Nanobody substitutions against a Bacteroidales pyrophosphokinase

A glutamate stands out from one helix of the target, and the binder's CDR2 loop gathers around it with both backbone and side-chain hydrogen bonds. The target is 2-amino-4-hydroxy-6-hydroxymethyldihydropteridine pyrophosphokinase from Bacteroidales, and the binder is a 118-residue nanobody. Nothing here is measured: the structures are predicted, and each outcome comes from comparing their computed interface scores.

Target sequence: MSGRNKFTDMPQPNILIIGMGSNHNAAANLEMARQELKKRYPQTVFSNVRDTEPVGFKRNTALFTNQLALLKTEDDIPAVRSFLKSLEQLAQRTAADKANEIVRLDLDILQANETIIKKEELQRSYYQDALSELPRF

Starting design: QVQLVESGGGLVQPGGSLRLSCVDSRSPVSDSLGNWYRQAPGKERELVAALTFSEFLVYADSVKGRFTISRDNAKNTVYLQMRDLKPEDTAVYYCNLYSIRSTKAAPWGQGTQVTVSS

Backbone model:
Amino acid sequence: MSGRNKFTDMPQPNILIIGMGSNHNAAANLEMARQELKKRYPQTVFSNVRDTEPVGFKRNTALFTNQLALLKTEDDIPAVRSFLKSLEQLAQRTAADKANEIVRLDLDILQANETIIKKEELQRSYYQDALSELPRF
Amino acid sequence: QVQLVESGGGLVQPGGSLRLSCVDSRSPVSDSLGNWYRQAPGKERELVAALTFSEFLVYADSVKGRFTISRDNAKNTVYLQMRDLKPEDTAVYYCNLYSIRSTKAAPWGQGTQVTVSS
Repeated sequence: MSGRNKFTDMPQPNILIIGMGSNHNAAANLEMARQELKKRYPQTVFSNVRDTEPVGFKRNTALFTNQLALLKTEDDIPAVRSFLKSLEQLAQRTAADKANEIVRLDLDILQANETIIKKEELQRSYYQDALSELPRF
Repeated sequence: QVQLVESGGGLVQPGGSLRLSCVDSRSPVSDSLGNWYRQAPGKERELVAALTFSEFLVYADSVKGRFTISRDNAKNTVYLQMRDLKPEDTAVYYCNLYSIRSTKAAPWGQGTQVTVSS
């Protein structure tokens, strides 16, 4: 007889890897994002930041500052995505930013639990290095 | 079930003022990131003002100096004070609250219409 587990079906927390990036006002934008993520998700852990060359940009050579966040939460994925979107809006994105290849704040779910959502991005060397700094499950 | 309610909209002449209110009976606004958005017909919803968990104030460039977001913890209300209103401020205004304690995405309210017309 399987013991105690068949009598409790507790919700499992979602474990998310969030890619954080900026090539404009990056120190301030990433600090705001870290503060708000930590307030909303107190168990969040961050990697060190890394400056890198842009990937796929043709009009802007400014360095990116990249960082990973590890989130644990009972929020469903849509709730997390909605909150990340609200934080990106706080960085005051403008309509001209895309044409000028300005990324004030980019917050992406790269992995949710065992599911890799953004494989090409997650495989970049700076994210792989940042992953080695995060706790294991 | 969701009790987020925007109010305070109306018809006003250019140069006028309105104060919008946002209440959510489920959680204290002191524990919330408060956002005001607006959407004009045929346009995307845009951020107007935000008061963050860390108490930063953010305003869209188009409303800086004219709009003020604030929180009244005793009344559990987030306000948007709008002054020197212009025809381009005409839109439906939506409040969105992200509670520190919520396990679900904050649903949108019905919004409140602001119409600036002579």

Numbering is sequential along each chain and follows no antibody scheme. The glutamate is target E36, with K39 and R40 nearby, while another target helix presents S82, F83, S86 and L90. Every substitution is in the binder, and each trial is built on and compared with the reference, the best design so far.

Trial 1 is F53W+S54H+S99N. Binder F53 lies against target E36, K39, R40 and F83, S54 hydrogen-bonds to E36, and the S99 backbone bonds to R40. The variant is predicted to bind worse than the starting design. It has no reliable pose, though larger rings may crowd the space around E36.

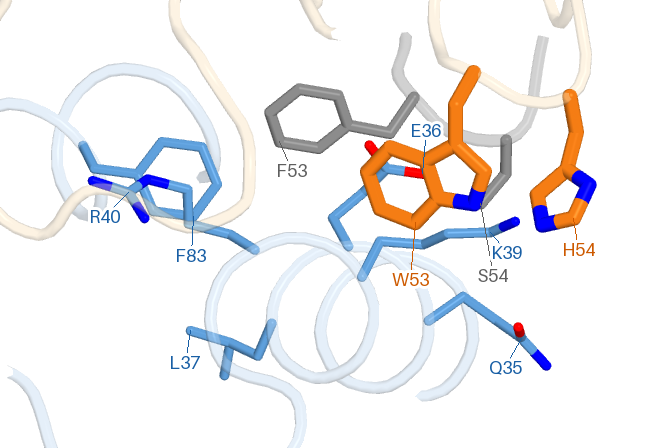
F53W and S54H overlaid on the reference pose near target E36, K39, R40 and F83, with old side chains gray, new ones orange and target residues blue. Throughout, dashed lines are the polar contacts of just the one model drawn; the description keeps to bonds found in a majority of the models.

Trial 2, S99R+T103N, changes CDR3, where S99 bonds to target R40 through its backbone and T103 only grazes R40 and the target's E74 to D76 loop. The pair is inferior by the score. Its contacts are uncertain, but a new arginine near R40 could cause charge repulsion.

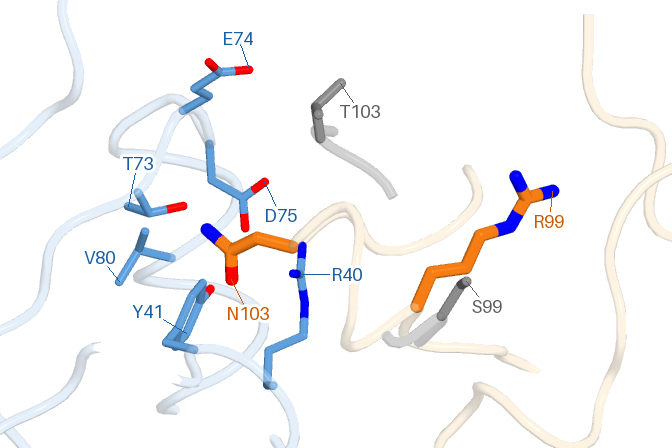
S99R and T103N overlaid on the reference pose beside target R40, E74 and D75.

Trial 3 makes Y98D alone. The tyrosine hydrogen-bonds to target S82 and rests against S82, F83 and S86. The substitution is predicted to destabilize the complex. No dependable pose emerges; a likely cost is putting a short, charged side chain beside the nonpolar F83.

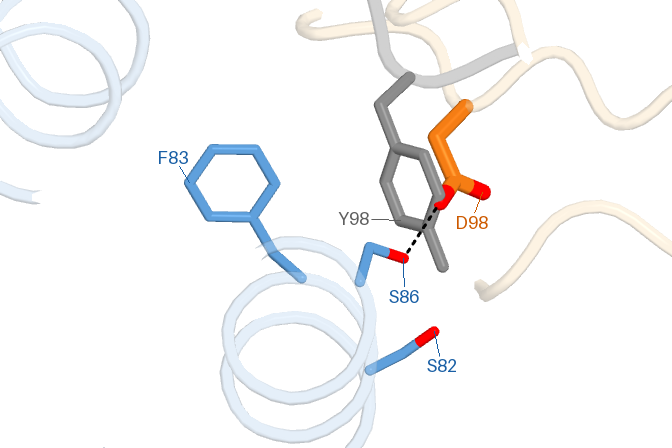
Y98D with target S82, F83 and S86.

Trial 4, S54V, replaces a serine whose backbone and side chain both bond to target E36. Predicted binding is worse. The model cannot place this variant with confidence, but valine has no hydroxyl to offer the carboxylate, which may account for the loss.

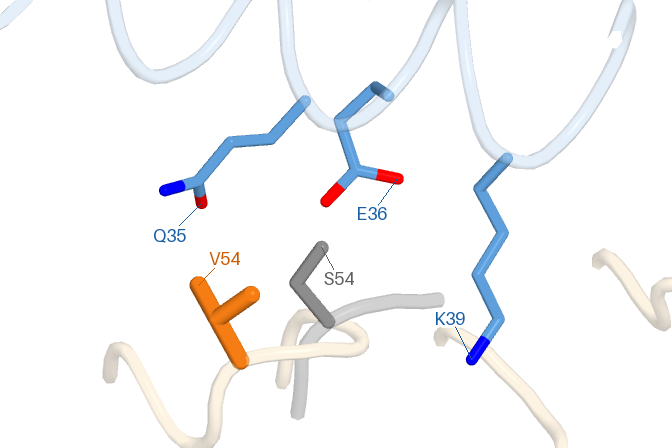
S54V with target Q35, E36 and K39.

Trial 5 is S54Y+S102Q, at the serine that bonds to target E36 and another whose backbone bonds to target R40. By the score, it is inferior to the reference. The new contacts are unknown, although tyrosine probably holds its hydroxyl too far out to stand in for serine.

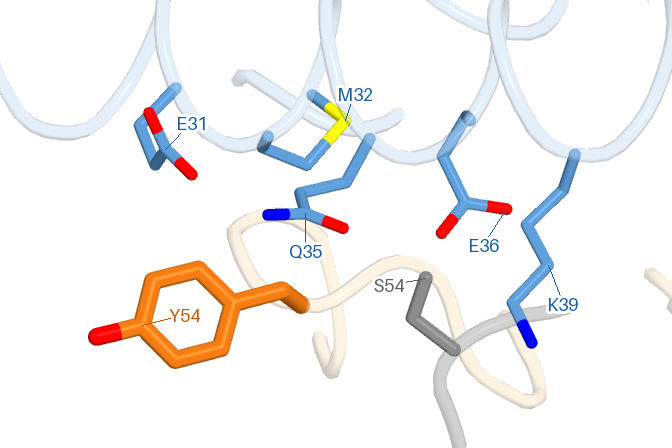
S54Y overlaid on the reference pose near target M32, Q35, E36 and K39.

Trial 6, Y98W+T103R, alters the tyrosine lying on target S82, F83 and S86 and the threonine brushing target R40 and the acidic loop. Together they are predicted to destabilize the complex. Without a trustworthy pose, the bulk of tryptophan and a positive charge near R40 are both possible causes.

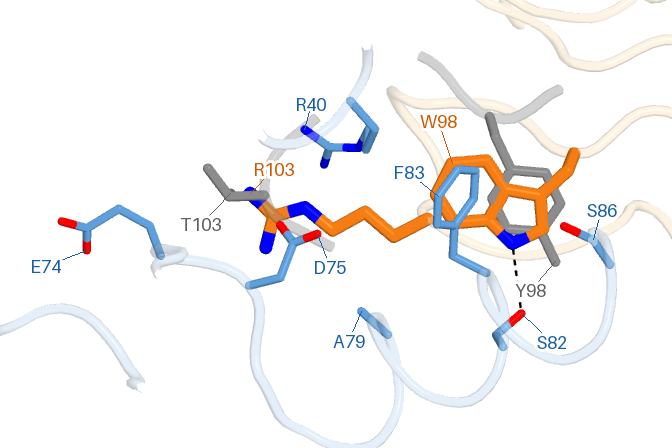
Y98W and T103R with target R40, E74, D75, S82, F83 and S86.

Trial 7 is F53W+I100P+T103A. Binder F53 spans target E36, K39, R40 and F83, the I100 backbone bonds to R40, and T103 skims the acidic loop. This design is expected to bind worse. Its placement is unresolved, but proline might distort CDR3, or tryptophan might be too large.

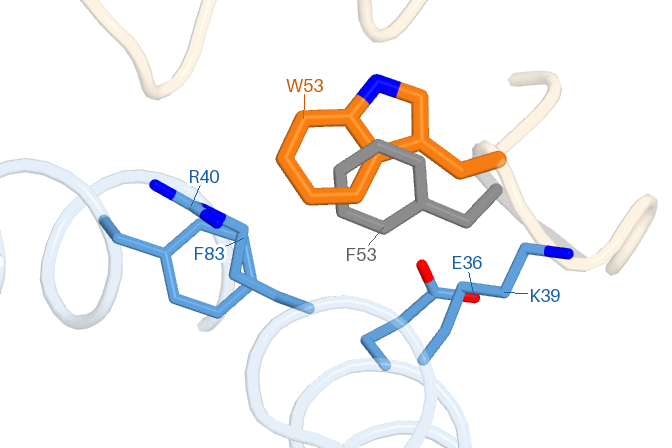
F53W with target E36, K39, R40 and F83.

Trial 8 combines L33M+F56P+I100D. In the reference, L33 touches target F83, F56 lightly meets target M32 and E36, and I100 makes its backbone bond to target R40. The combination is inferior by the score. There are no reliable contacts to explain why.

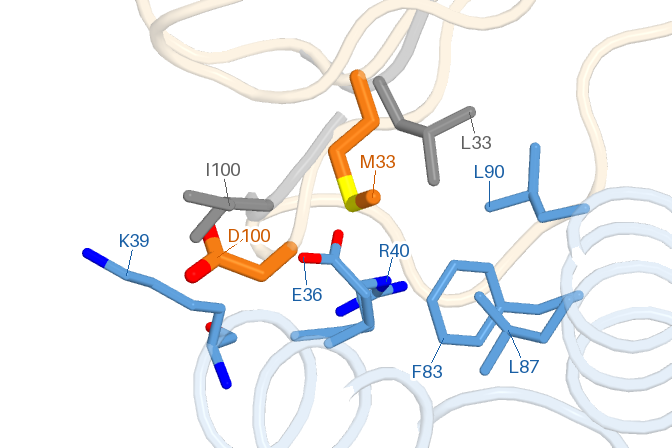
L33M and I100D overlaid on the reference pose near target K39, R40, F83 and L90.

Trial 9, L33Y+F53Y+Y59L, changes two residues that lean on target F83 and one whose backbone bonds to target Q92. It is predicted to bind worse, so the starting design is still the reference. The pose is uncertain; the added hydroxyls may be hard to bury beside F83.

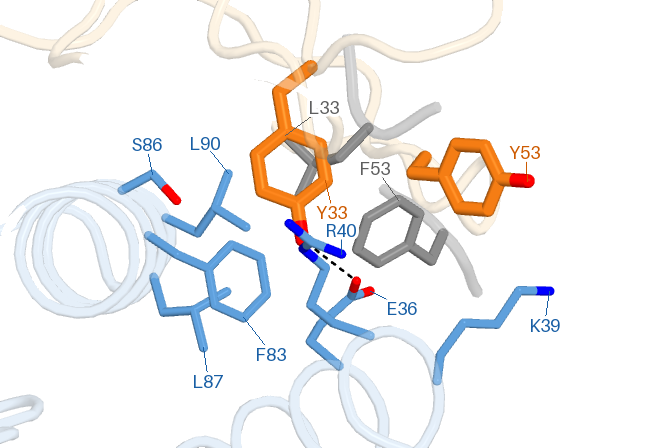
L33Y and F53Y with target E36, R40, F83, L87 and L90.

Trial 10 is G34L+A105E. Binder G34, in CDR1, has no consistent contact with the target, and A105 touches target A79. The variant is predicted to bind far better and becomes the reference. E105 lies along target P78, A79 and S82, and the binder's T103 gains a backbone-to-backbone hydrogen bond with target D76. The longer glutamate may help seat CDR3 at the start of that helix. L34 still makes no steady contact, though replacing a flexible glycine could firm up the nanobody itself. Neither substitution can be credited alone.

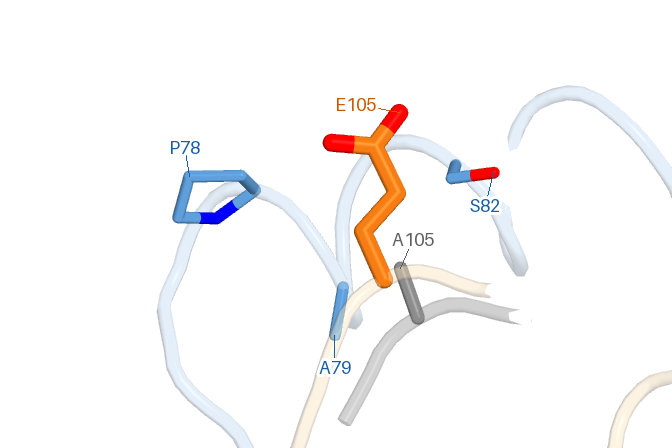
A105E with target P78, A79 and S82.

Trial 11, S54R+I100L, replaces the serine bonded to target E36 and an isoleucine that now touches target K39 as well as bonding to R40. The result is far inferior by the score. No convincing pose is found. Arginine could in principle pair with E36, but it may be too long for this position and would bring positive charge near K39.

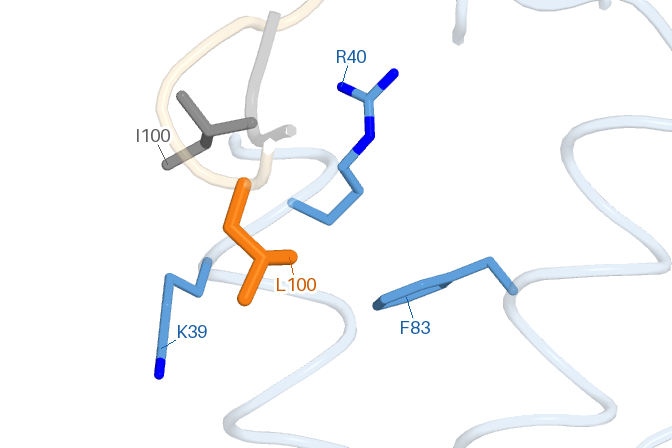
I100L with target K39, R40 and F83.

Trial 12 is F53V+S54T+Y59R. Binder F53 reaches from target E36 across to F83, S54 bonds to E36, and the Y59 backbone bonds to target Q92. The set is predicted to destabilize the complex greatly. Its contacts cannot be assigned. Threonine keeps a hydroxyl, so the short valine or the new arginine seems the likelier cause.

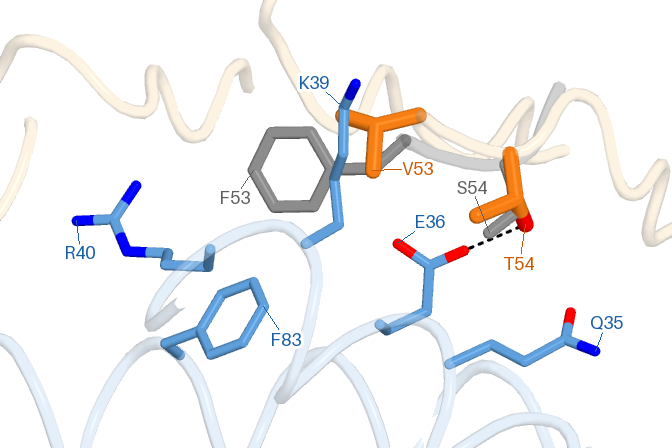
F53V and S54T with target Q35, E36, K39, R40 and F83.

Trial 13 makes T52S+F53I+Y98Q. Binder T52 hydrogen-bonds to target E36, while F53 and Y98 both cover target F83, with Y98 also bonding to S82. Predicted binding is far worse. S52 keeps the E36 bond and touches target L90, and I53 keeps its backbone bond, but the isoleucine packs only against K39. Q98 trades the tyrosine's contacts for a hydrogen bond to target S86. Elsewhere, binder F56 gains target M32, but L47 loses target L90, Y59 loses target Q92 and I100 loses target K39. Uncovering F83 from two sides plausibly costs more than the new contacts return.

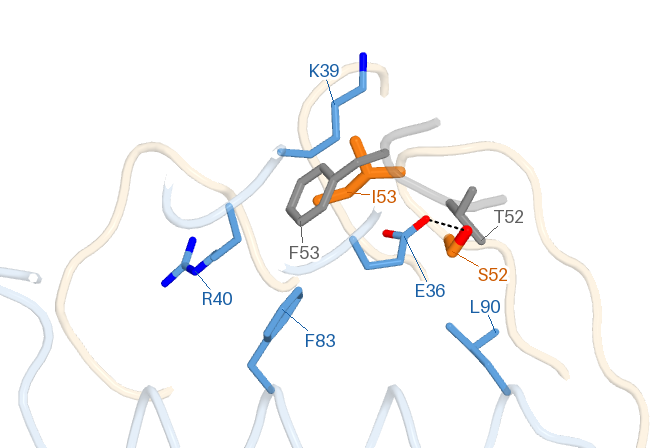
F53I and T52S with target E36, K39, R40, F83 and L90.

Trial 14, F53L+S54T+F56R, stays within CDR2. F53 contacts target E36, K39, R40 and F83, S54 bonds to E36, and F56 now rests on target Q35. The variant is superior by the score, and all three substitutions carry forward. L53 retains K39, R40, F83 and the backbone bond to E36. T54 preserves the serine's bonds and adds packing against Q35, E36 and K39, while R56 lies on target M32 and hydrogen-bonds to Q35. Binder T52 also gains target L90, although Y98 loses its bond to the target S82 backbone and I100 leaves K39. The benefit probably comes from covering more of the E36 helix without giving up F83, but the individual shares are unknown.

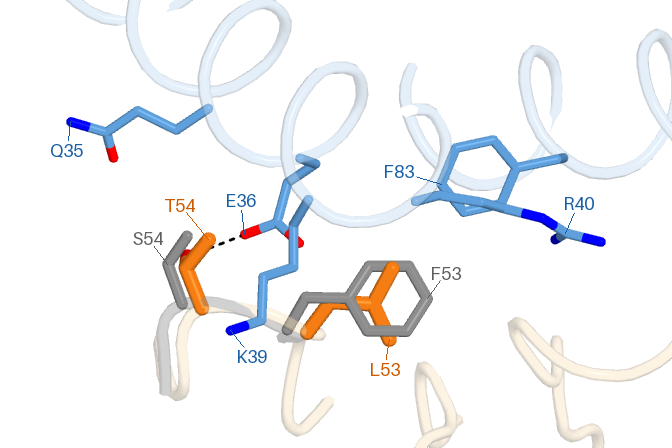
F53L and S54T with target Q35, E36, K39, R40 and F83.

Trial 15 is R56Q+T103W. The arginine contacts target M32 and Q35, and the threonine sits against target E74 and D75 with its backbone bonded to D76. The pair is predicted to destabilize the complex severely. The pose is unreliable, but tryptophan may be too bulky to let the two backbones meet, and glutamine gives up the arginine's reach and charge.

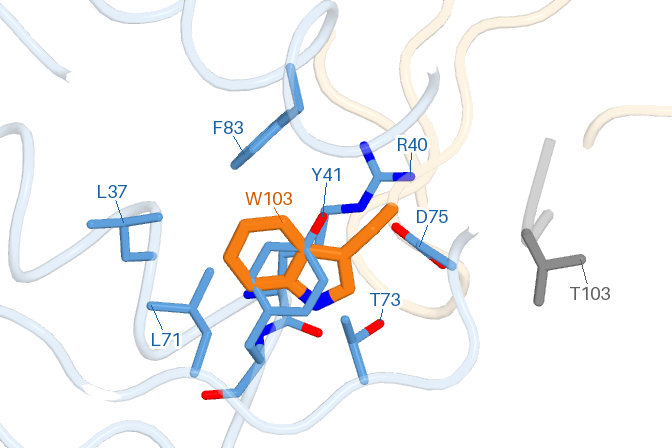
T103W overlaid on the reference pose near target R40, Y41, T73, D75 and F83.

Trial 16 makes Y98L alone, replacing the tyrosine that bonds to target S82 and lies over S82, F83 and S86. This design is predicted to bind better and becomes the reference. L98 touches just F83, binder N35 gains a hydrogen bond to target S86, and binder E105 loses contact with S82. The tyrosine's hydroxyl thus appears dispensable here. A compact nonpolar side chain may keep F83 covered while letting N35 approach, which aspartate or glutamine would do less well.

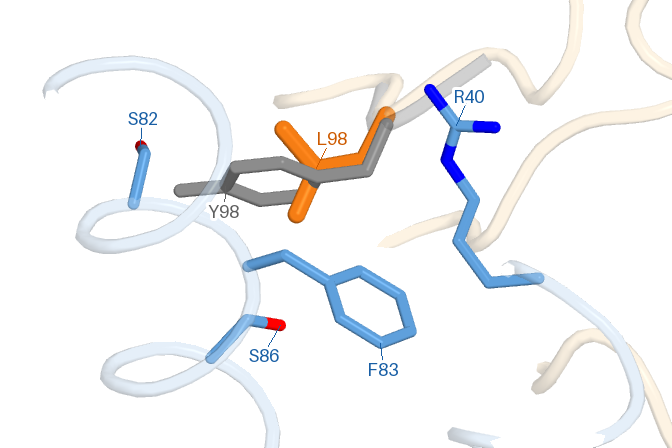
Y98L with target R40, S82, F83 and S86.

Trial 17 is L53R+R56H+S102K. Binder L53 lies against target K39, R40 and F83, R56 now adds a salt bridge with target E36 to its M32 and Q35 contacts, and the S102 backbone bonds to R40. By the score, the variant is far inferior. It has no well-defined pose. New positive charges near K39 and R40 could be repelled, and a mostly neutral histidine is unlikely to keep the salt bridge.

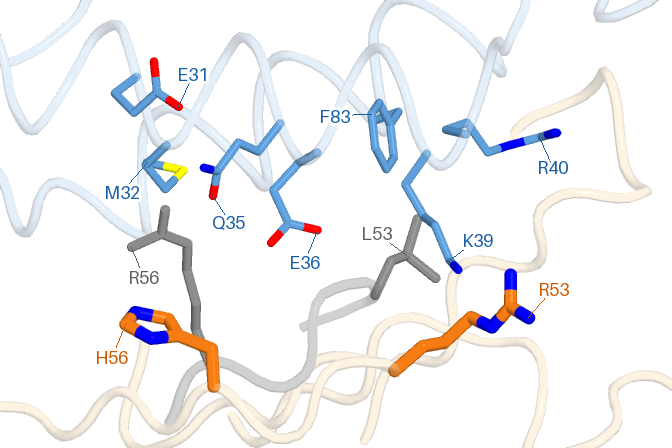
L53R and R56H overlaid on the reference pose near target M32, Q35, E36, K39, R40 and F83.

Trial 18, L33I+T52M, changes the leucine on target F83 and the threonine that bonds to target E36 and touches L90. It is expected to bind far worse. The new contacts are undetermined, but methionine cannot supply the threonine's hydroxyl, and isoleucine's branching may fit F83 poorly.

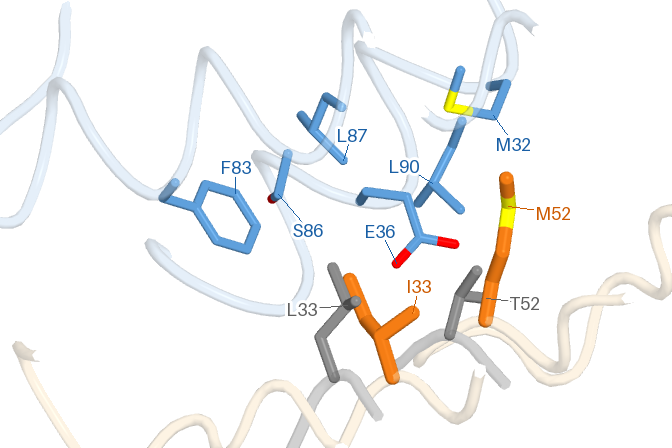
T52M and L33I with target M32, E36, F83 and L90.

The best design overall is that of trial 16, which carries G34L+F53L+S54T+F56R+Y98L+A105E. It is predicted to bind far better than the starting design, and its interface is modelled with confidence.

Final design: QVQLVESGGGLVQPGGSLRLSCVDSRSPVSDSLLNWYRQAPGKERELVAALTLTERLVYADSVKGRFTISRDNAKNTVYLQMRDLKPEDTAVYYCNLLSIRSTKEAPWGQGTQVTVSS

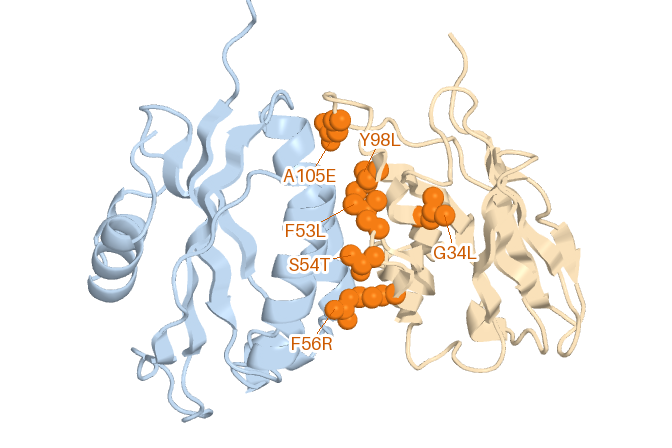
The whole final complex, with the target pale blue, the binder pale orange and side chains that differ from the start as orange spheres.

The predictions favor a binder that surrounds target E36 with hydrogen-bond donors: small hydroxyl side chains at binder positions 52 and 54, the backbone at 53 and 54, and an arginine at 56 that also reaches target M32 and Q35. Over target F83 they favor medium-sized nonpolar side chains, with leucine at 33, 53 and 98. Further along, binder N35 bonds to target S86, L47 and V58 cover target L90, and the Y59 backbone bonds to target Q92.

In CDR3, the favored design holds target R40 through the backbone of I100 and S102, and target D76 through the T103 backbone and a salt bridge from K104. Binder E105 rests on target P78, though its benefit is not separated from that of L34. The predictions argue against losing the hydroxyl at 54 or placing aspartate at 98. Less directly, since these substitutions come in combinations, they also discourage bulky residues at 52, 54 and 103, beta-branched or oversized ones at 53, and added positive charge beside target K39 and R40.